# Mutations in a nanobody modelled against a C_GCAxxG_C_C family protein

The starting design was a 124-residue nanobody (VHH), modelled against a C_GCAxxG_C_C family protein from Paludibacteraceae, whose sequence here may represent a single domain. All structures and binding outcomes below were computed, and none was measured.

Target sequence: MSRKKSEEYFHVLPENLNCAQALLKGFQKEFTISDAEIEEFRAWGGGRAEGGICGALFAAERLLRQAGKPSIESEFIAATGHRNCPDIKESAFPCPHCVRIADELVEKKL

Starting nanobody sequence: QVQLQQSGGGLVQAGGSLRLSCAASGRTSSIPTTGWFRQAPGKEREFVGGIQLYFGTLTYADSVRGRFTISRDDAKATVYLQMNSLKPEDTAVYYCATVTIRRSRGGYDTENIWGQGTQVTVSS

Predicted starting complex, target first:
């Protein structure tokens, strides 16, 4: 049975999870993430995390650090062109694909 | 900005079918998801079902699963709710809603845009 991917939670009603929340939700079982923790990450989507970092990347880095795995920041930038939410949006790279890429990169590191 | 125009609805006997439409106009390329909600007299608005338009992910409330189907016509920027095997309990005002992305202080947020509502009445 394959894991339901983070992109399948991104802006899906009725919860309407942002990119950071969706990334956590996609790995909820694997990392034993609480619903409360996912709700807390509402604050870190939309470019609100440090330096404007993409919320999906922010959440992914949090999980990888918890798992003792290497950062995916360089791979994420190579695939999307940018680290930060404002730069990604200005370049018109699709945010839902950022969520997909972050999910894929985390999975590869696990 | 996005505006939603609903159509369909009306009176139908139990066991019948209706199809609701939710047509979006304006900046429709920024719509990540569209959903249907309903509100019966004296009750809170409840989620019926939705479609995430990026990847086509469908979600349905348990009370309508297997009876209601959501579909889309991207050329018309329209989402449909096909309601089959209708029951008197389905009687409500049905609303479509879409989520839009907007710039806000410190980042980007979502905003809900609602259609005008459509009465569906299922007679026993």
């Amino acid at each position: 049975m394959s894991r339901k991917k983070s992109e399948e939670y991104f802006h899906v009603l009725p919860e309407n999870l942002n990119c950071a929340q969706a990334l956590l939700k996609g790995f909820q079982k694997e990392f034993t993430i609480s619903d409360a923790e996912i709700e807390e990450f509402r604050a870190w989507g939309g470019g609100r995390a440090e330096g404007g970092i993409c919320g999906a990347l922010f959440a992914a880095e949090r999980l990888l650090r918890q798992a003792g795995k290497p950062s995916i920041e360089s791979e994420f930038i190579a695939a999307t062109g940018h680290r930060n939410c404002p730069d990604i949006k200005e370049s018109a790279f699709p945010c839902p694909h950022c969520v997909r890429i972050a999910d894929e990169l985390v999975e590869k590191k696990l | 900005q996005v505006q939603l125009q609903q159509s369909g609805g009306g009176l139908v006997q139990a066991g019948g079918s209706l199809r609701l439409s939710c047509a979006a106009s304006g900046r429709t390329s920024s719509i990540p998801t569209t959903g249907w909600f309903r509100q019966a007299p004296g009750k809170e608005r409840e989620f019926v079902g939705g479609i995430q338009l990026y990847f086509g992910t469908l979600t349905y409330a348990d009370s309508v699963r297997g009876r209601f189907t959501i579909s889309r016509d991207d050329a018309k920027a329209t989402v449909y709710l096909q309601m089959n095997s209708l029951k008197p309990e389905d009687t409500a005002v049905y609303y479509c809603a879409t989520v839009t992305i907007r710039r806000s202080r410190g980042g980007y947020d979502t905003e809900n845009i609602w259609g005008q509502g459509t009465q569906v009445t299922v007679s026993s």

Residues are numbered sequentially along each chain, without an antibody numbering scheme. The nanobody sat over a target loop running from Phe10 to Asn16, which it contacted with all three CDRs and the framework residue Phe47. CDR2 also reached helical target residues, including Glu7, Pro96, His97 and Arg100, while CDR3 extended to Gly46, Arg48, Cys85 and Lys89. Each variant was made from the best design available at that point, called the working design, and compared with it.

## Ile101Thr

In CDR3, Ile101 packed against target His11. The variant with a smaller, polar threonine scored about level with the working design and was not kept. Thr101 had no persistent target contact, and nanobody Thr110 lost its hydrogen bond to target Asn16, while nanobody Tyr54 gained packing on target Pro94 and His97. Either these changes offset one another or the isoleucine contributed little.

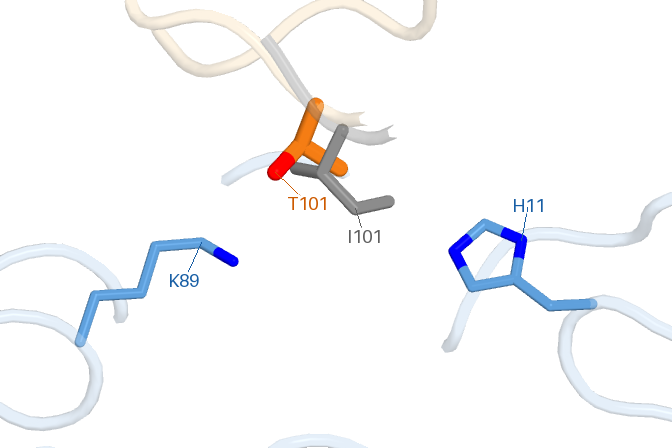
Ile101Thr beside target His11 and Lys89, with the old side chain in gray, the new one in orange and target residues in blue. Dashes in these pictures mark polar contacts in a single prediction; only those that persist from model to model count as bonds in the text.

## Thr110Tyr

Thr110, also in CDR3, formed a hydrogen bond with target Asn16. Tyrosine at this position underperformed in silico. It packed on target His11 but did not retain the bond, suggesting that a short hydroxyl side chain suited the approach to Asn16 better than a long aromatic one.

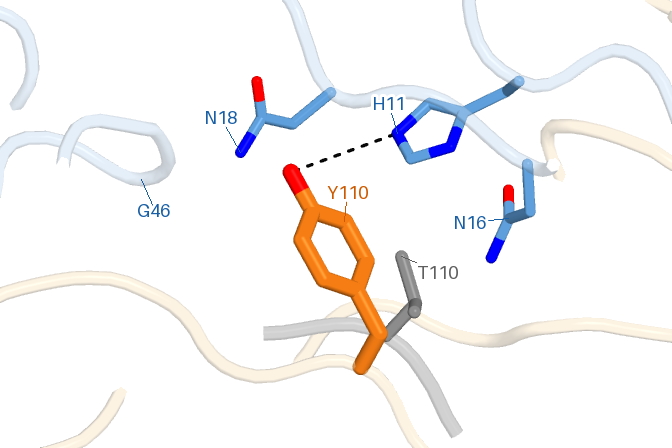
Thr110Tyr with target His11, Asn16, Asn18 and Gly46.

## Gln52Val

The CDR2 residue Gln52 hydrogen-bonded to the backbone of target Glu7 and Phe10 and packed on Val12. Substituting valine was predicted to destabilize the complex severely. No reliable binding pose emerged, so new contacts could not be assigned. Valine is shorter than glutamine and has no side-chain amide, so it probably left those backbone groups without a partner.

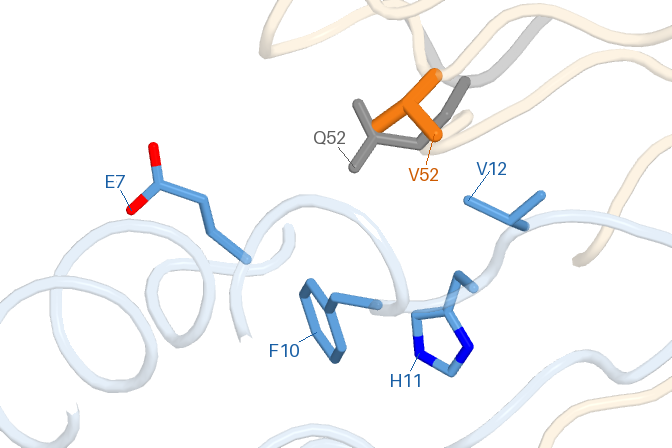
Gln52Val with target Glu7, Phe10, His11 and Val12.

## Gly106Asn

Gly106 in CDR3 only grazed target Gly46, Gly47 and Arg48. Asparagine left the predicted affinity essentially unchanged, and the glycine was retained. Asn106 was just as loosely associated with these residues, which suggested room for a side chain but no ready partner for it.

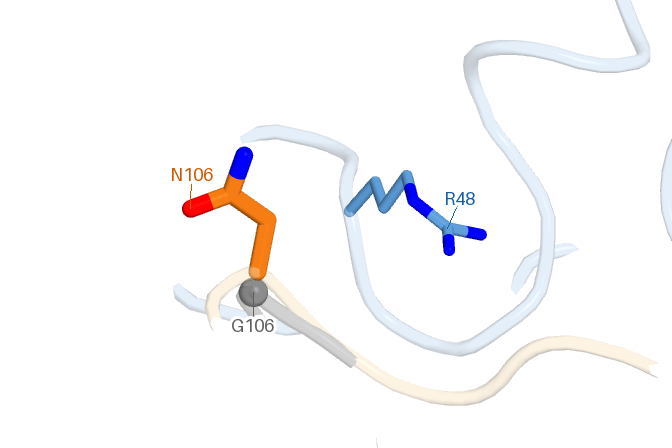
Gly106Asn next to target Arg48.

## Asp109Leu

Asp109 in CDR3 formed a salt bridge with target Arg48. The leucine variant was expected to be a weaker binder. Leu109 made only marginal contact with the arginine, and hydrogen bonds from nanobody Ser104 to target Arg48 and from nanobody Thr110 to target Asn16 also disappeared. The carboxylate may have both balanced the positive charge and held the neighbouring stretch of CDR3 in place.

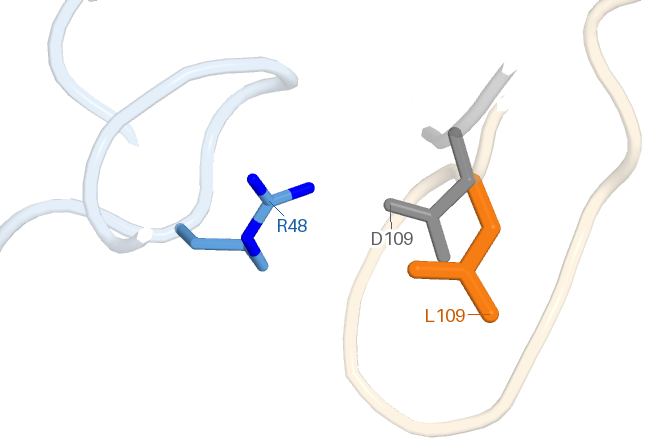
Asp109Leu next to target Arg48.

## Gly35Asn

At the end of CDR1, Gly35 lay just within reach of target Leu13. With asparagine there, the variant scored far below the working design. Its placement on the target was too uncertain to interpret. A plausible explanation was that the absence of a side chain left space for Leu13, which a polar amide would crowd.

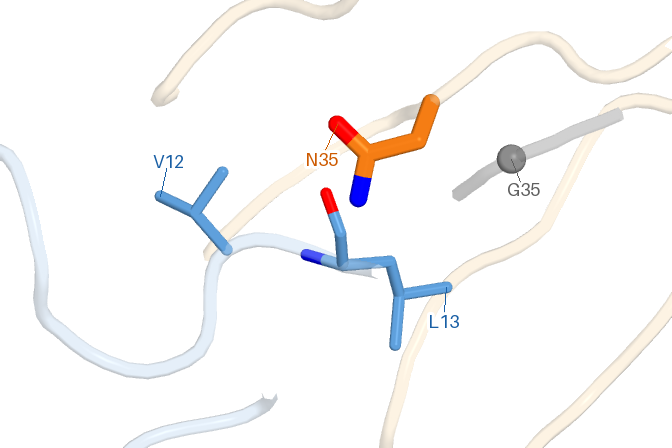
Gly35Asn with target Val12 and Leu13.

## Phe55Gln

The ring of Phe55 in CDR2 packed against target Glu7, Pro96, His97 and Arg100. Glutamine was expected to reduce affinity sharply, and the variant had no well-defined pose. An aromatic ring offers a broad, flat face to proline, histidine and the aliphatic parts of charged side chains. A flexible, polar side chain probably could not cover the same patch.

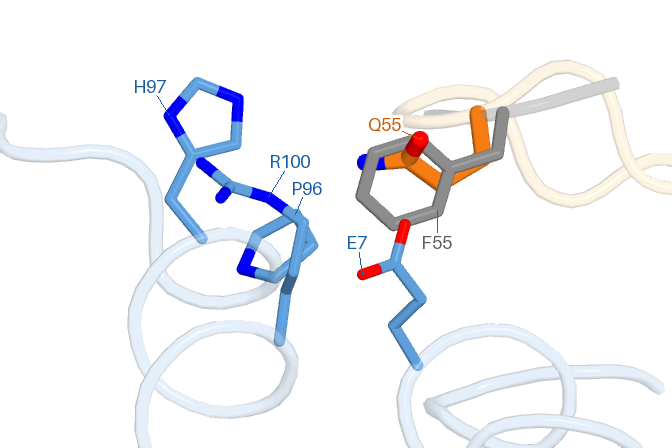
Phe55Gln with target Glu7, Pro96, His97 and Arg100.

## Gln52Tyr

This variant placed tyrosine at CDR2 position 52, where glutamine bonded to the target backbone at Glu7 and Phe10 and rested on Val12. It underperformed by a wide margin in silico and could not be positioned reliably. Tyrosine can form hydrogen bonds, but its hydroxyl sits at the end of a bulky, rigid ring. Together with the valine result, this suggested a need for the particular reach and geometry of the amide.

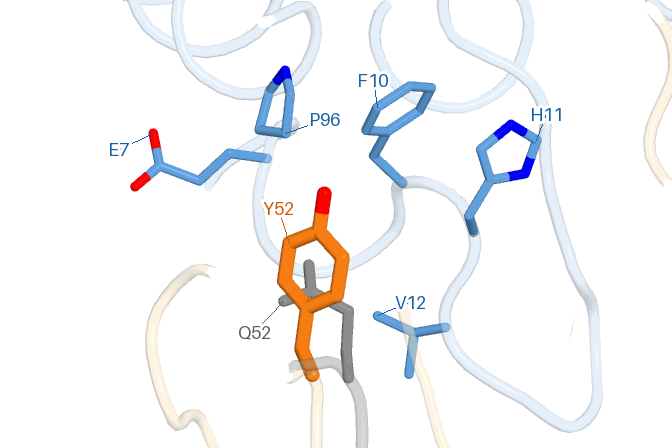
Gln52Tyr with target Glu7, Phe10, His11, Val12 and Pro96.

## Thr59Ile

Thr59 in CDR2 made only glancing contact with target Val12 and Leu13. Isoleucine was predicted to destabilize the complex, and no dependable pose was obtained. Added hydrophobic bulk might have seemed suitable beside two nonpolar residues, and the sparse original contacts did not explain the loss.

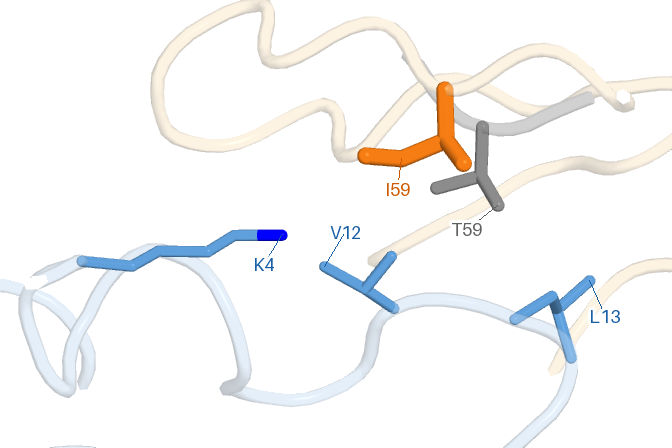
Thr59Ile with target Lys4, Val12 and Leu13.

## Gly35Glu

Glutamate replaced Gly35, the CDR1 residue that lightly touched target Leu13. The variant was expected to be a much weaker binder and, like the asparagine variant, lacked a trustworthy pose. Both results fitted a site with little tolerance for bulk or polarity next to the leucine. They could not distinguish between these causes or exclude an effect on the nanobody's own fold.

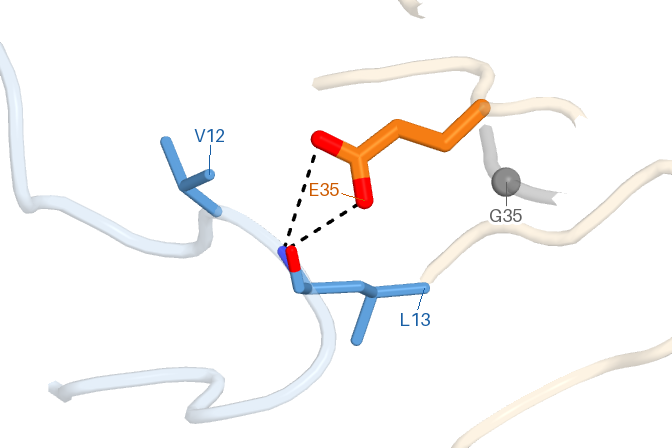
Gly35Glu with target Val12 and Leu13.

## Gly107Ala

Gly107 in CDR3 brushed target Gly46 and Arg48. The alanine variant performed about as well as the working design in silico and was not adopted. Ala107 packed on Arg48, but that arginine lost its hydrogen bonds to nanobody Ser104 and the backbone of nanobody Tyr108. The extra packing may simply have balanced the lost polar contacts.

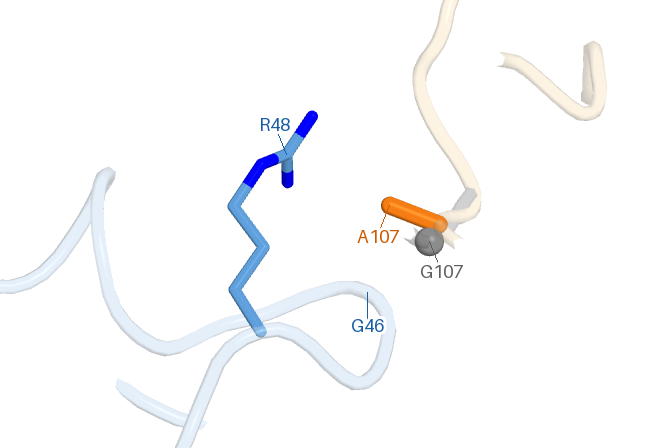
Gly107Ala with target Gly46 and Arg48.

## Asn112Tyr

Asn112, near the end of CDR3, had no lasting contact with the target. Tyrosine was expected to enhance affinity, and this variant became the working design. Tyr112 packed on target Leu13, which nanobody Thr33 and Phe47 already contacted. The larger ring probably helped by reaching a hydrophobic side chain that asparagine could not, burying more of it without displacing existing contacts.

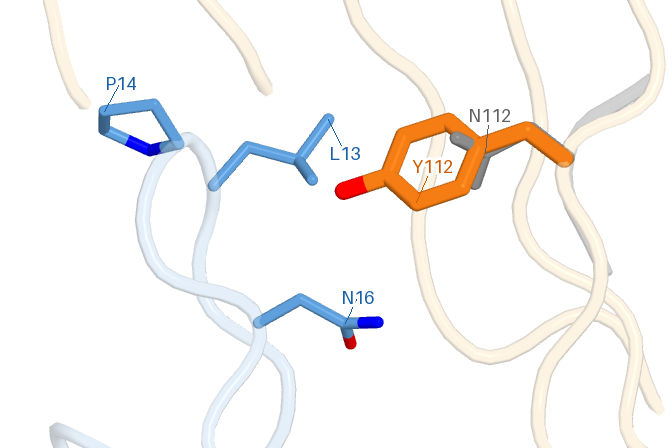
Asn112Tyr with target Leu13, Pro14 and Asn16.

## Thr33Gly

In the working design, now carrying Tyr112, Thr33 of CDR1 packed on target Leu13. The glycine variant scored below it and was set aside. Gly33 made no steady target contact. Elsewhere, nanobody Phe55 packed on target His97, nanobody Val99 packed on target Leu13, and nanobody Tyr112 bonded to the backbone of target Pro14. These additions apparently did not compensate for the lost threonine packing, or perhaps for a more flexible CDR1.

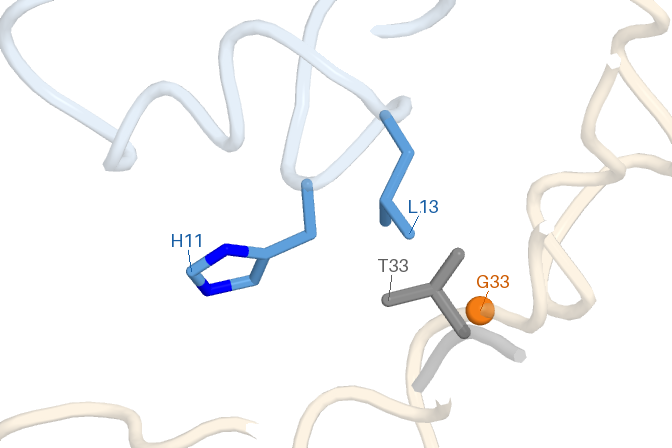
Thr33Gly with target His11 and Leu13.

## Pro32Val

The adjacent CDR1 residue, Pro32, packed against target His11. Valine was predicted to stabilize the complex substantially and was carried forward alongside Tyr112. Val32 still packed on His11, and the new contacts arose elsewhere: nanobody Phe37 and Val99 met target Leu13, and nanobody Phe55 met target Phe10. Because proline restricts backbone geometry, its removal may have let the nanobody settle more closely around the target loop.

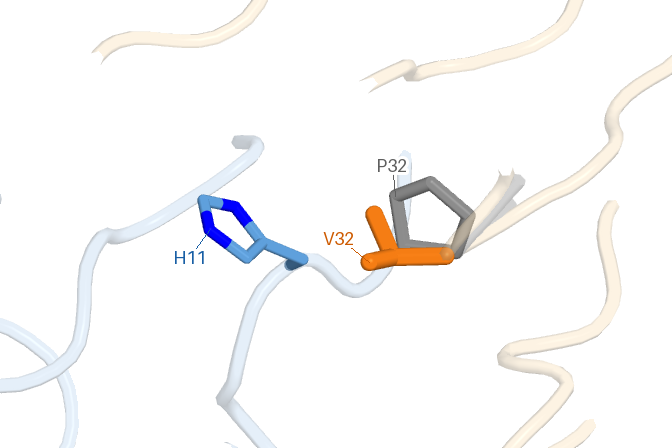
Pro32Val next to target His11.

## Leu58Ile

Leu58 in CDR2 did not consistently touch the target. Its isomer, isoleucine, scored about the same, and the working design kept leucine. Ile58 likewise stayed out of the interface, which probably accounted for the tolerance. Nanobody Thr59 gained a hydrogen bond to the backbone of target Leu13, and nanobody Thr110 packed on target His11, without a clear predicted benefit.

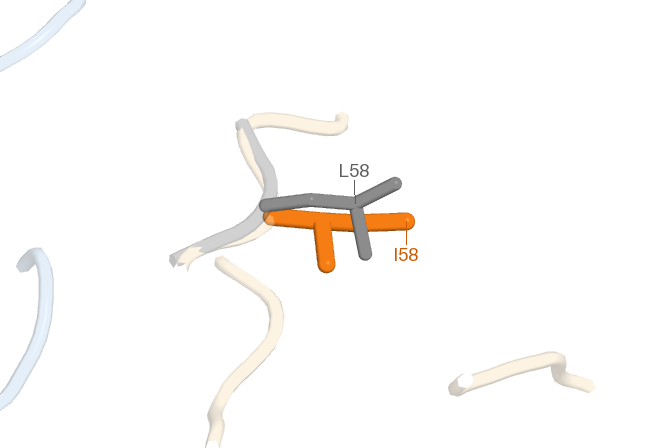
Leu58Ile, with no target residue near enough to be drawn.

## Thr33Gly in the Val32 background

With valine at position 32, Thr33 both packed on target Leu13 and hydrogen-bonded to the backbone of target His11. Glycine was expected to reduce affinity in this setting too, and threonine was retained. Gly33 kept neither interaction. Nanobody Gln52 gained packing on target His11, while nanobody Phe55 lost contact with target Phe10. The similar outcome in both backgrounds suggested that the threonine side chain itself mattered, with Leu13 packing as the common feature.

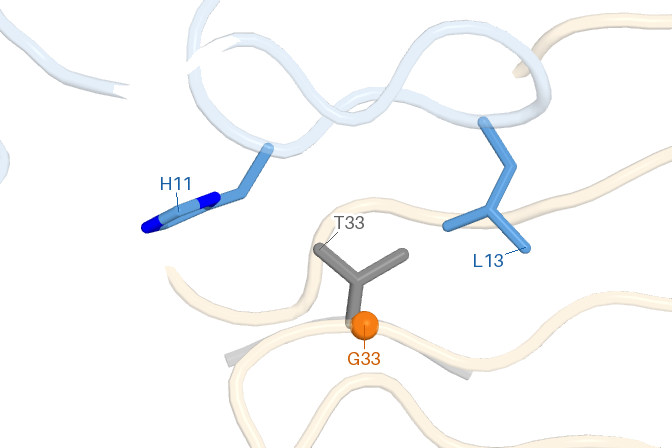
Thr33Gly in the Val32 background, with target His11 and Leu13.

## Val99His

At the base of CDR3, Val99 packed on target Leu13 and Asn16. The histidine variant scored far below the working design and was discarded. His99 both hydrogen-bonded to and packed on target His11 and Asn16, and nanobody Thr33 gained packing on His11. However, position 99 no longer packed on Leu13, and the contacts of nanobody Phe55 with target Phe10 and nanobody Ser104 with target Arg48 were lost. The larger, polar ring probably disturbed a close hydrophobic fit, at a cost its new hydrogen bonds could not repay.

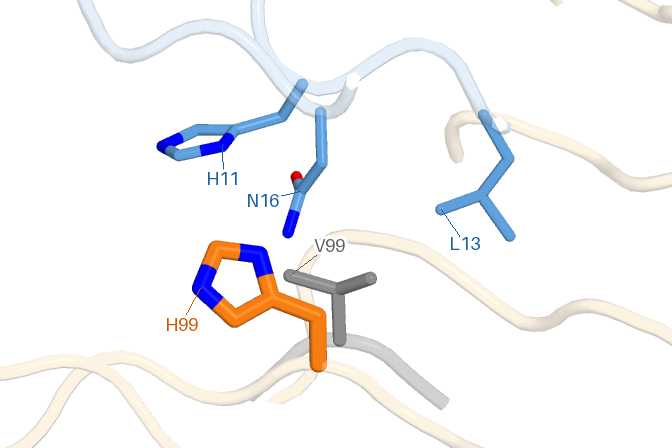
Val99His with target His11, Leu13 and Asn16.

## Gln52Leu

In the working design, Gln52 of CDR2 bonded to the backbone of target Phe10 and packed on Val12. Leucine, which is similar in size, was predicted to destabilize the complex strongly and was not kept. Leu52 preserved the Val12 packing but could not form the hydrogen bond. Nanobody Phe55 lost target Phe10 and nanobody Thr57 lost target Val12, although nanobody Thr110 gained packing on target His11. Taken with valine and tyrosine, this pointed to the amide's bond to the target backbone as an anchor for CDR2.

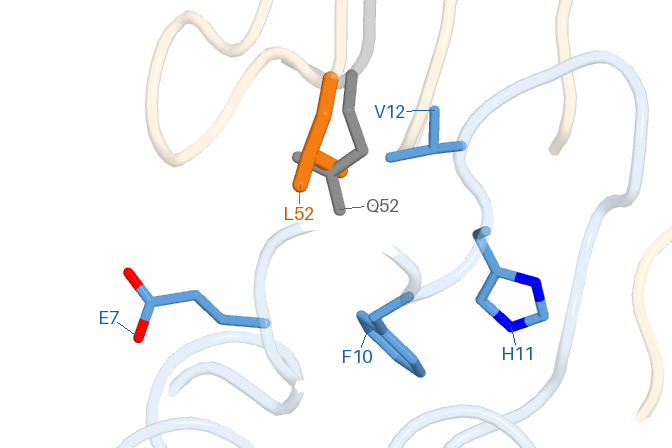
Gln52Leu with target Glu7, Phe10, His11 and Val12.

## The final design

The best design overall was Pro32Val/Asn112Tyr. It outperformed the starting nanobody by a large margin in silico, and its interface was predicted with confidence.

Final nanobody sequence: QVQLQQSGGGLVQAGGSLRLSCAASGRTSSIVTTGWFRQAPGKEREFVGGIQLYFGTLTYADSVRGRFTISRDDAKATVYLQMNSLKPEDTAVYYCATVTIRRSRGGYDTEYIWGQGTQVTVSS

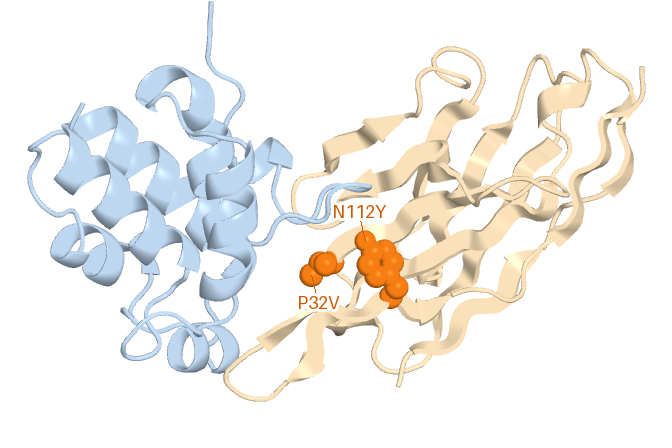
The final complex, with the target in pale blue, the nanobody in pale orange and the side chains that differ from the start as orange spheres.

## What the predictions favor against this target

The predictions favored close, largely hydrophobic enclosure of target Leu13, which nanobody Thr33, Phe37, Phe47, Val99 and Tyr112 surrounded in the final design. That meant an aromatic side chain at position 112, a compact nonpolar one at 99, and threonine over glycine at 33. Beside target His11, valine was strongly preferred to proline at position 32, possibly for its backbone freedom.

In CDR2, the models favored glutamine at 52 to bond with the target backbone, and an aromatic ring at 55 to cover target Glu7, Phe10, Pro96 and Arg100. In CDR3, they favored an acidic residue at 109 opposite target Arg48 and a short hydrogen-bonding residue at 110 facing Asn16. Nanobody Tyr54 and Tyr108 also contributed contacts but were not varied. Positions 58, 101, 106 and 107 each tolerated the one substitution tried.

The predictions argued against removing the amide at 52, the ring at 55 or the charge at 109, and against larger polar residues at 35 or 99 near target Leu13. Gly35 and Thr59 were best left alone despite their faint contacts, and added hydrogen bonds were no substitute for packing around Leu13.